# Nanobody mutations against tubulin polymerization-promoting protein family member 3

The site on tubulin polymerization-promoting protein family member 3 was mostly helical and crowded with carboxylates, with a few basic and hydrophobic side chains among them. Charged groups are costly to strip of water, so a binder had to repay that cost wherever it covered them.

Target sequence: MAENSDITSLEDSFRKFAIYGDTKATGQEMTGKNWSKLCKDCKVNDGKAITGTDVDIVFSKVKAKSARVITYEEFTKALEELSAKRFKGKSKEEAYEAICKLVAGKEPVSAGITV

Starting nanobody: EVQLVESGGGLVQPGRSLTLSCAASGFSVLRRPMGWYRQAPGKQRELVAAIFLRRTSYADSVKGRFTISRDNAKNSIYLQMNSLRPEDTALYYCAAYSYYYPGGYYWGQGTQVTVSS

Folding the sequences together gives this model.
């Protein structure tokens, strides 16, 4: 659907972070390390309303019990759960839309690789 | 398991209204782009309306007459079809975008809408 450009941007961001630093990654699953990097690079983790502790807790909550990665569906659930705290005073739908806007169209910052 | 179940189709006269419903299971309608497609006999399946969060879009042929909506509590989407025309006669499908199957959708079984004098 051409009119669904925002969802395409969110999926692209998920894929880019999911494959970051891993030449064999398919982009279908995201590690906890790359999830944390996504939250920092996209300012989901703002060091105020949402901290690294919040980010780690929600990853553990949404992942499958014995998994070390999250799927795209679990990623969207994690964003929804963080959105209520990140955007207090918004409705559930508005908060989720706002957190998706932070993430859509973003790509990993290549920190520490530039020598 | 992803399932989509459409209902609300029927035979109506031109100018009348119908509401289609799509009950979803196995995923959240809030977090996944969804839409209504239709296929008339001898034609290709075409997009009618799409919804993601608070953003909606419509085919030009239905703008101003059709409204897509979502009820998160019932995990459902709807298509309100007003001022129906014979050209709206088609099998209407609920669709959910599939991240894991590029270019793919999950589909319901379809519900028939027939607009006839």
């Amino acid at each position: 659907m051409a009119e669904n450009s925002d969802i395409t941007s969110l999926e692209d961001s998920f894929r880019k972070f999911a494959i970051y630093g891993d030449t064999k990654a398919t982009g279908q699953e995201m590690t906890g390390k790359n999830w944390s990097k996504l939250c920092k690079d996209c300012k989901v983790n703002d060091g105020k309303a949402i901290t690294g502790t919040d980010v780690d807790i929600v990853f553990s909550k949404v992942k499958a019990k014995s998994a070390r990665v999250i799927t795209y569906e679990e990623f969207t659930k994690a964003l929804e759960e963080l959105s209520a705290k990140r955007f207090k005073g918004k409705s559930k739908e508005e908060a989720y839309e706002a957190i998706c806007k932070l993430v859509a169209g973003k790509e990993p910052v290549s920190a520490g690789i530039t020598v | 398991e992803v399932q989509l179940v459409e209902s609300g189709g029927g035979l109506v006269q031109p100018g009348r209204s119908l509401t289609l419903s799509c009950a979803a299971s196995g995923f959240s309608v809030l977090r996944r782009p969804m839409g209504w497609y239709r296929q008339a006999p001898g034609k290709q399946r075409e997009l009618v309306a799409a919804i993601f969060l608070r953003r909606t879009s419509y085919a030009d042929s239905v703008k101003g007459r059709f409204t897509i909506s979502r009820d998160n509590a019932k995990n459902s989407i709807y298509l309100q079809m007003n001022s129906l025309r014979p050209e709206d006669t088609a099998l209407y499908y609920c669709a959910a975008y599939s991240y894991y199957y590029p270019g793919g959708y999950y589909w319901g079984q379809g519900t028939q809408v027939t607009v006839s004098s």

All structures and binding outcomes here were computed, and none was measured. Numbering is sequential along each chain and follows no antibody scheme. Each step mutated the reference, meaning the best binder up to that point.

## Step 1: F52→Y, S57→T, Y100→D

In CDR2, F52 lay against target I7 and S57 grazed target E3. In CDR3, Y100 touched target Q28 and hydrogen-bonded to the backbone of target Y72. In predicted binding, these mutations were neither a gain nor a loss, and the reference stayed.

Y52 kept the I7 contact, T57 grazed target A2, and D100 had no steady partner. The old contacts at position 100 were perhaps dispensable, unless the other mutations offset their loss.

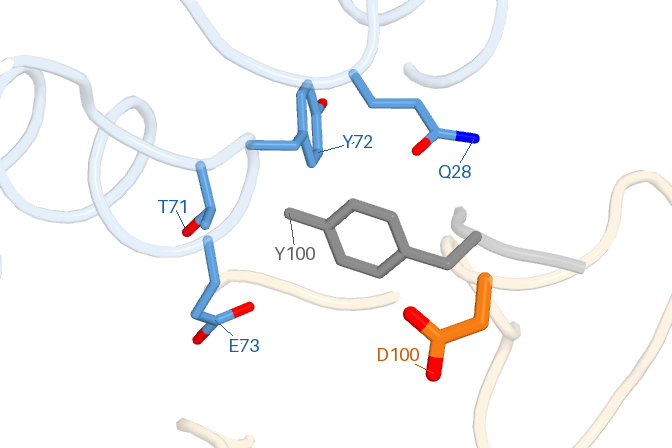
Y100→D beside target Q28, Y72 and E73, with the old side chain in gray, the new one in orange and target residues in blue. Here and below, any dashes link polar atoms that lie close in one sampled model; the text goes by what most predictions agree on, which may be fewer bonds.

## Step 2: F52→Y, P102→T

F52 rested on target I7, while P102 in CDR3 had no lasting target contact. The pair sent predicted binding up, and the variant became the reference.

Y52 still met I7, T102 found no partner, and binder Y100 lost its hydrogen bond to target Y72. The contacts did not explain the gain.

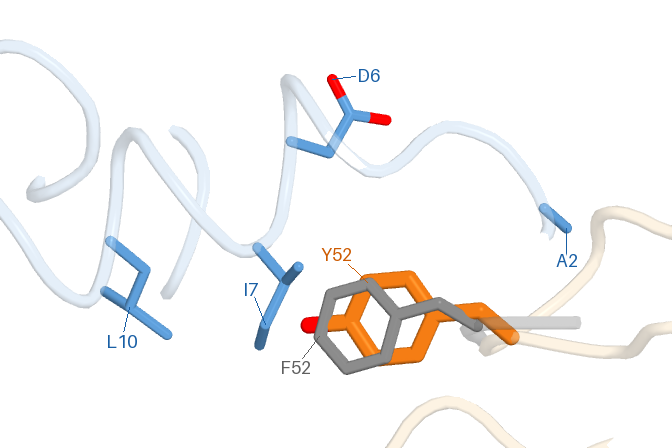
F52→Y near target A2, D6, I7 and L10.

## Step 3: M34→T, Y97→R, Y105→S

M34 in CDR1 had no steady target contact. In CDR3, Y97 touched target I7 and hydrogen-bonded to target E11, and Y105 lay on target M1. With these mutations in place, the binder was predicted to outbind the reference, and all three were carried forward.

R97 kept the I7 contact, hydrogen-bonded to target T8 and formed a salt bridge with E11. Neither T34 nor S105 engaged the target. Arginine's long stem and charged tip plausibly suited a hydrophobe beside an acid, though its contribution was not isolated.

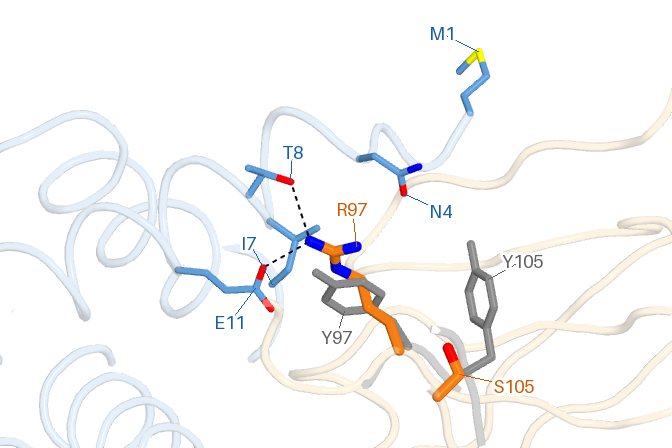
Y97→R and Y105→S with target M1, I7, T8 and E11.

## Step 4: L30→V, S98→Y, Y100→I

L30 in CDR1 leaned on target E93, while S98 and Y100 in CDR3 only brushed target E11. Relative to the reference, the mutations made a poorer predicted binder and were dropped.

V30 hardly reached target E80 and E93, and Y98 still only brushed E11. I100 packed against E11 and hydrogen-bonded to it through its own backbone. Looser packing at position 30 may have outweighed that addition.

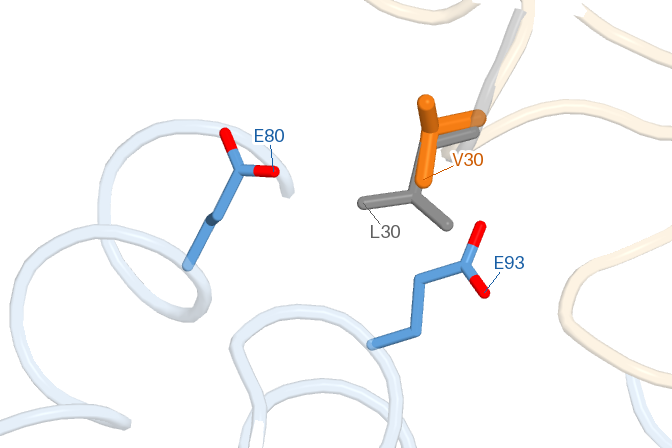
L30→V near target E80 and E93.

## Step 5: S28→L, R97→E, Y100→G

The backbone of S28 in CDR1 hydrogen-bonded to target E73. R97 engaged target I7, T8 and E11, and Y100 skimmed E11. After these mutations, the complex was expected to form far less readily, so the reference stood.

The variant could not be placed reliably on the target. Repulsion between binder E97 and target E11 was a likely contributor.

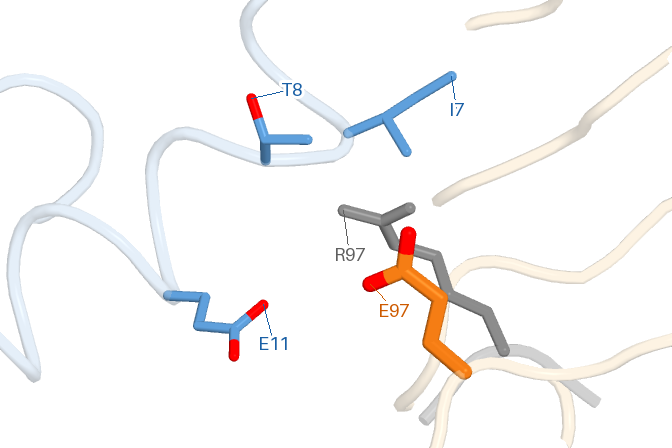
R97→E with target I7, T8 and E11.

## Step 6: A50→G, L53→W, S57→R

In CDR2, L53 sat against target Y96 and E97, while A50 and S57 grazed the target's N-terminus. In terms of predicted binding, this set was a large step backward and was discarded.

W53 spread onto target D6, C100 and K101 as well, R57 paired with target E3, and G50 made no steady contact. However, binder R55 came near the like charge of target K101, and binder R97 lost target I7 and T8. The bulky indole may have disturbed more useful contacts than it added.

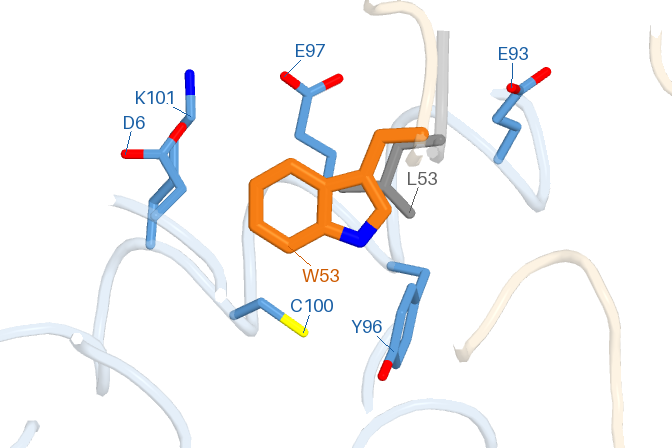
L53→W among target D6, Y96, E97, C100 and K101.

## Step 7: T56→S, S57→V, S98→L

T56 in CDR2 had no steady partner, S57 skimmed target M1 and A2, and S98 skimmed target E11. Modelled binding went down against the reference, which was retained.

S56 and V57 did not engage, and L98 only grazed target E11 and Y72. Binder Y100 and Y101 gained packing on E11, but R97 lost its salt bridge there, along with target I7 and T8. The cost was probably this indirect change in CDR3.

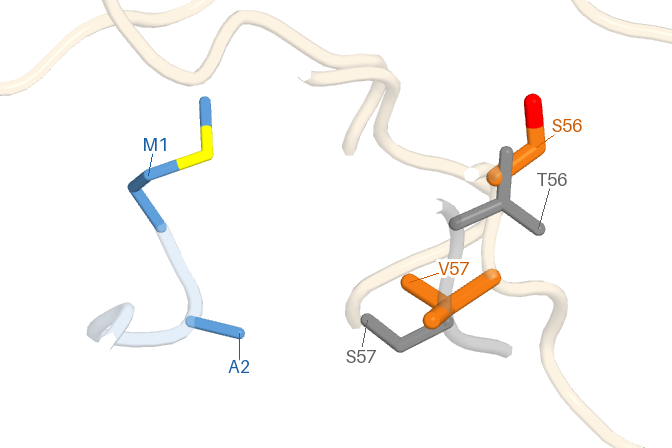
S57→V and T56→S with target M1 and A2.

## Step 8: S28→N, R54→Y, S98→N

R54 in CDR2 lay along target E93 and formed salt bridges with target E94 and E97. The S28 backbone bonded to target E73, and S98 brushed target E11. With these mutations, the binder was predicted to underperform the reference by a wide margin, and none was kept.

No dependable binding geometry emerged. Tyrosine could not replace arginine's charge beside the glutamates, which may have been the main loss.

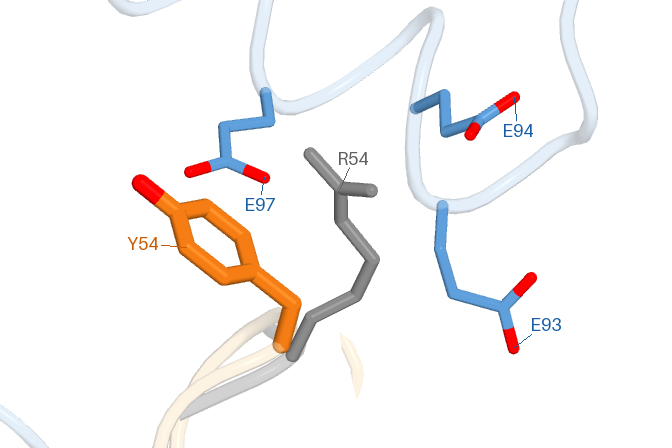
R54→Y laid onto the reference pose, near target E93, E94 and E97.

## Step 9: R31→K, T56→Y, Y100→N

R31 in CDR1 bridged target E73 and E80, hydrogen-bonded to target T76, and lay against target K77 and Y96. T56 had no steady partner, and Y100 grazed target E11. The mutations made a far poorer predicted binder than the reference and were dropped.

The variant's placement was uncertain. Lysine kept the charge but lacked the broad guanidinium group that probably let R31 serve several partners at once.

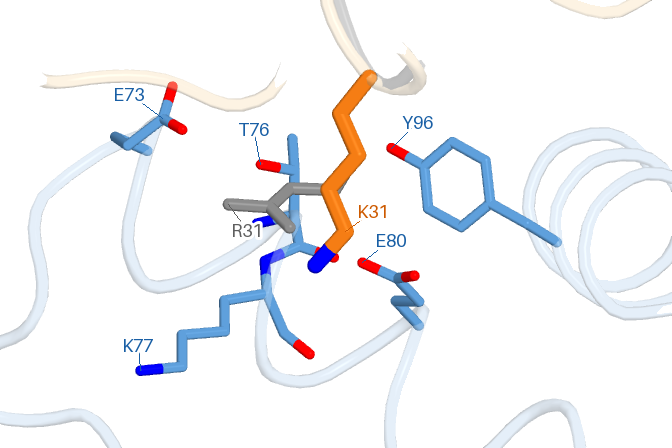
R31→K laid onto the reference pose, among target E73, T76, K77, E80 and Y96.

## Step 10: L30→T, R54→H, Y101→W

L30 touched target E93, and R54 paired with target E94 and E97. Y101 in CDR3 lay on target R15 and hydrogen-bonded to target D12 and, through its backbone, to target Q28. The mutated complex was expected to form much less readily, leaving the reference unchanged.

No trustworthy pose was found. Histidine is short and mostly neutral, and tryptophan lacks tyrosine's hydroxyl, so polar contacts may have failed in both loops.

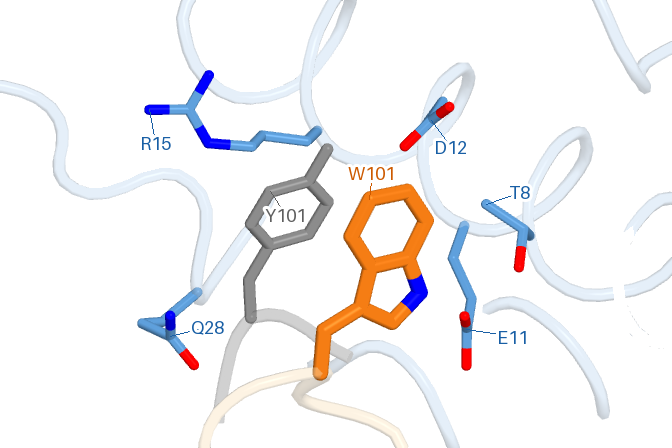
Y101→W laid onto the reference pose, near target E11, D12, R15 and Q28.

## Step 11: Y52→F, Y100→D, T102→P

Y52 rested on target I7, Y100 skimmed target E11, and T102 by now hydrogen-bonded to target Q28. For predicted binding, the set was a large setback and was not adopted.

F52 still met I7, but D100 and P102 had no steady contacts. The binder shifted, its framework N72 losing a hydrogen bond to target E93 and its R97 losing target I7 and T8. Since this undid step 2, it suggested that Y52, T102 or both helped seat the binder.

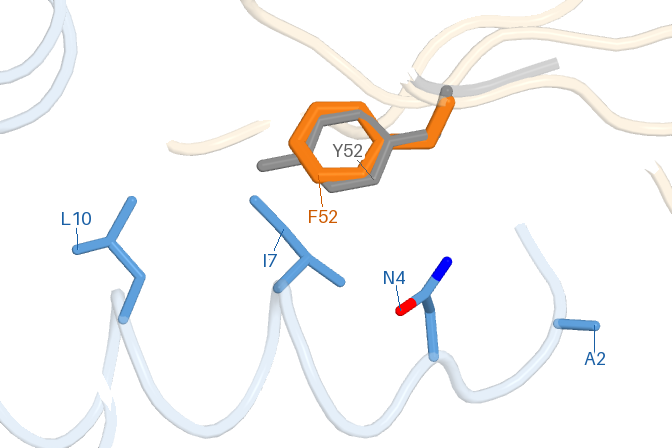
Y52→F near target A2, N4, I7 and L10.

## Step 12: L30→Y, R97→Q

L30 leaned on target E93, and R97 held target I7, T8 and E11. Computed binding fell against the reference, and the pair was dropped.

Y30 packed against target E93 and Y96 and hydrogen-bonded to the E93 backbone, whereas Q97 touched only target M1. Losing the salt bridge and its neighbouring contacts likely cost more than Y30 supplied.

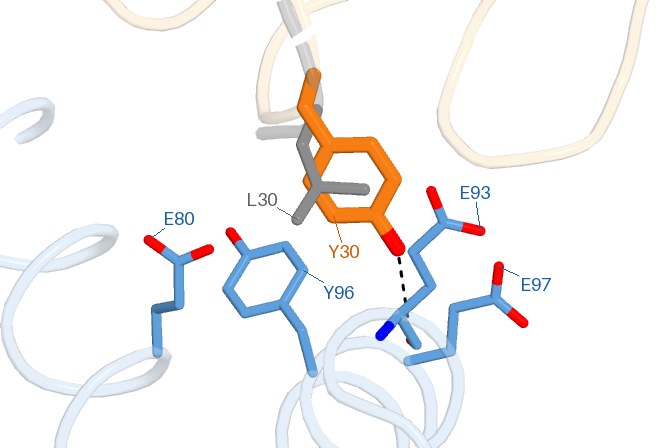
L30→Y with target E80, E93, Y96 and E97.

## Step 13: L53→V, R97→Y, Y100→K

L53 sat on target Y96 and E97, R97 engaged target I7, T8 and E11, and Y100 hardly met E11. With these mutations in place, the binder was predicted to outbind the reference, and it became the new one.

V53 kept leucine's contacts and added target E93. Y97 lay on target N4 and I7 and hydrogen-bonded to E11. K100 formed a salt bridge with target D12 and a backbone hydrogen bond to E11, and binder Y101 packed against both acids. Binder L30 left E93, and binder Y99 lost target F14 and G27. Fuller coverage of E11 and D12 may have driven the gain, but no single mutation could be credited.

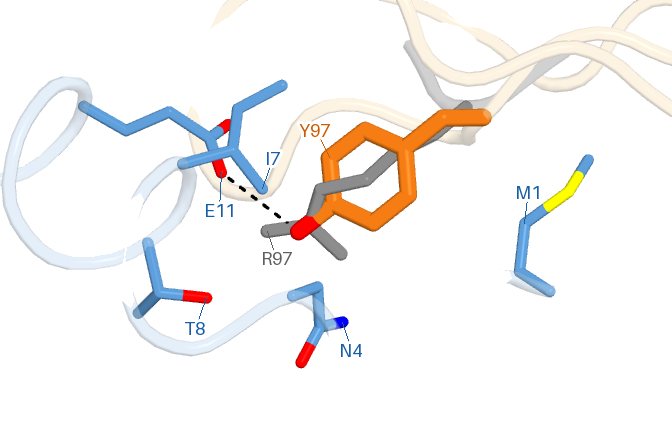
R97→Y with target N4, I7, T8 and E11.

## Step 14: Y52→F, V53→F, K100→P

Y52 touched target I7, V53 lay against target E93, Y96 and E97, and K100 held target E11 and D12. Relative to the reference, the mutations made a much poorer predicted binder and were discarded.

F52 kept I7, and F53 met target Y96, E97 and C100. P100, lacking both charge and a backbone NH, lost lysine's contacts. Hydrogen bonds from binder S28, N72 and Y97 also disappeared, although L30 packed more widely. As in step 6, an aromatic ring at position 53 may have unsettled the wider interface.

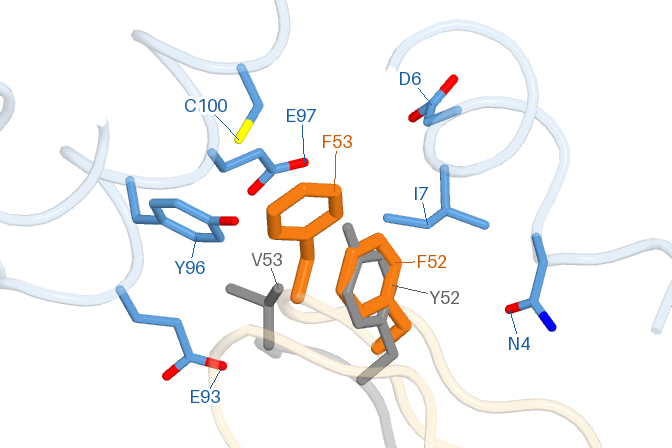
V53→F and Y52→F with target I7, E93, Y96, E97 and C100.

## Step 15: S28→K, R31→K, Y99→V

The S28 backbone bonded to target E73, and R31 spanned target E73, T76 and E80. Y99 in CDR3 lay against target I7, E11 and Y72 and also hydrogen-bonded to E73. After these mutations, the complex was expected to form far less readily, and the reference held.

The binder had no reliable placement. All three original residues engaged E73, and extra positive charge apparently could not substitute for their fit.

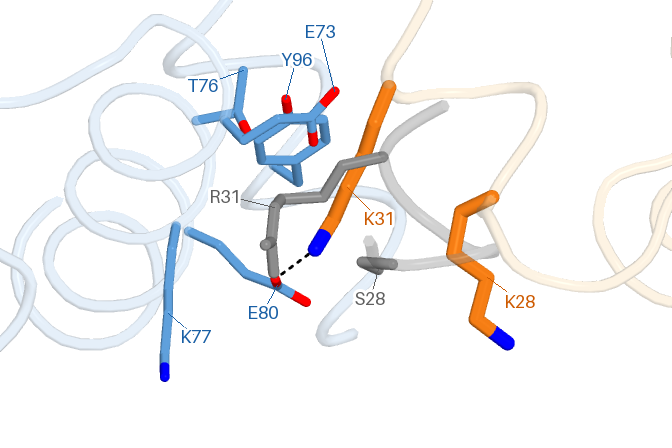
R31→K and S28→K with target E73, T76, K77 and E80.

## Step 16: Y97→R, K100→D, T102→R

Y97 contacted target N4, I7 and E11, K100 held target E11 and D12, and T102 touched target Q28. In predicted binding, the set was neither a gain nor a loss, so the reference remained.

R97 kept I7 and restored the E11 salt bridge and the hydrogen bond to target T8. D100 only grazed Q28, and R102 had no steady partner. Binder Y99 regained target F14 and G27, while Y101 lost its D12 hydrogen bond. Gains around positions 97 and 99 plausibly balanced the losses at D12.

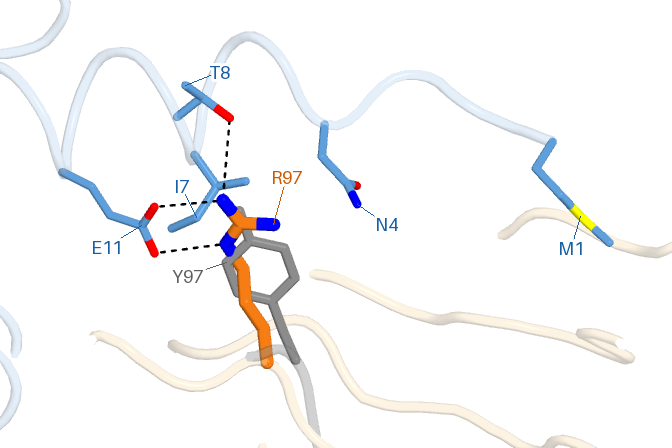
Y97→R with target N4, I7, T8 and E11.

## Step 17: R54→K, Y97→G

R54 bridged target E94 and E97, and binder Y97 contacted target N4, I7 and E11. Predicted binding went down against the reference, and neither mutation was kept.

K54 retained target E93 and E97 but lost E94, and G97 made no steady contact. Binder V53 and R55 gained contact with I7 as P33 lost it, and S28 no longer bonded to target E73. Both the lost salt bridge and the missing ring could have contributed.

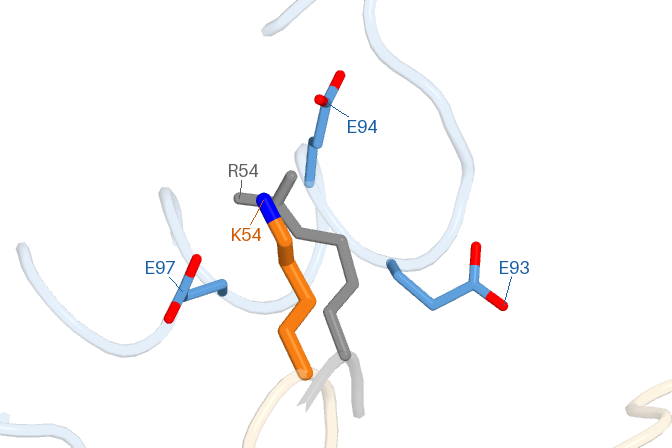
R54→K beside target E93, E94 and E97.

## The final design: M34→T, F52→Y, L53→V, Y100→K, P102→T, Y105→S

The best design came from step 13 and built on steps 2 and 3, with position 97 back at tyrosine. It was predicted to bind far better than the start, with a confidently modelled interface.

Final sequence: EVQLVESGGGLVQPGRSLTLSCAASGFSVLRRPTGWYRQAPGKQRELVAAIYVRRTSYADSVKGRFTISRDNAKNSIYLQMNSLRPEDTALYYCAAYSYKYTGGSYWGQGTQVTVSS

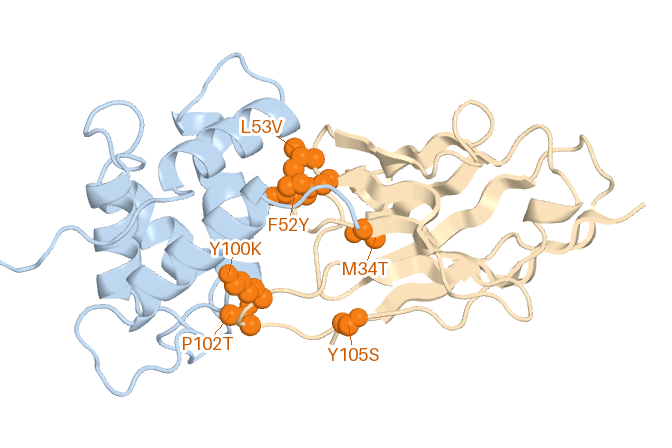
The final complex, with the target in pale blue, the binder in pale orange and side chains that differ from the start as orange spheres.

## What the predictions favored

The predictions favored arginines facing the target's acids: binder R31 at E73 and E80, and binder R54 at E94 and E97. Every variant replacing either fared worse, even with lysine, though other mutations always came along. Binder R55 and R70, never varied, added salt bridges to target D6 and E93.

Binder P33, Y52, Y97 and Y99 covered target I7. Position 97 did best with tyrosine or arginine, each able to lie on I7 while bonding to target E11. Binder K100 and Y101 engaged target D12, although position 100 tolerated aspartate in some combinations. Position 53 suited valine or leucine against target Y96, and Y52 with T102 was favored as a pair.

The changes to avoid, all judged from combined mutations, were aromatic bulk at binder position 53, glutamate, glutamine or glycine at 97, and new contacts gained at the expense of the existing salt bridges and hydrogen bonds.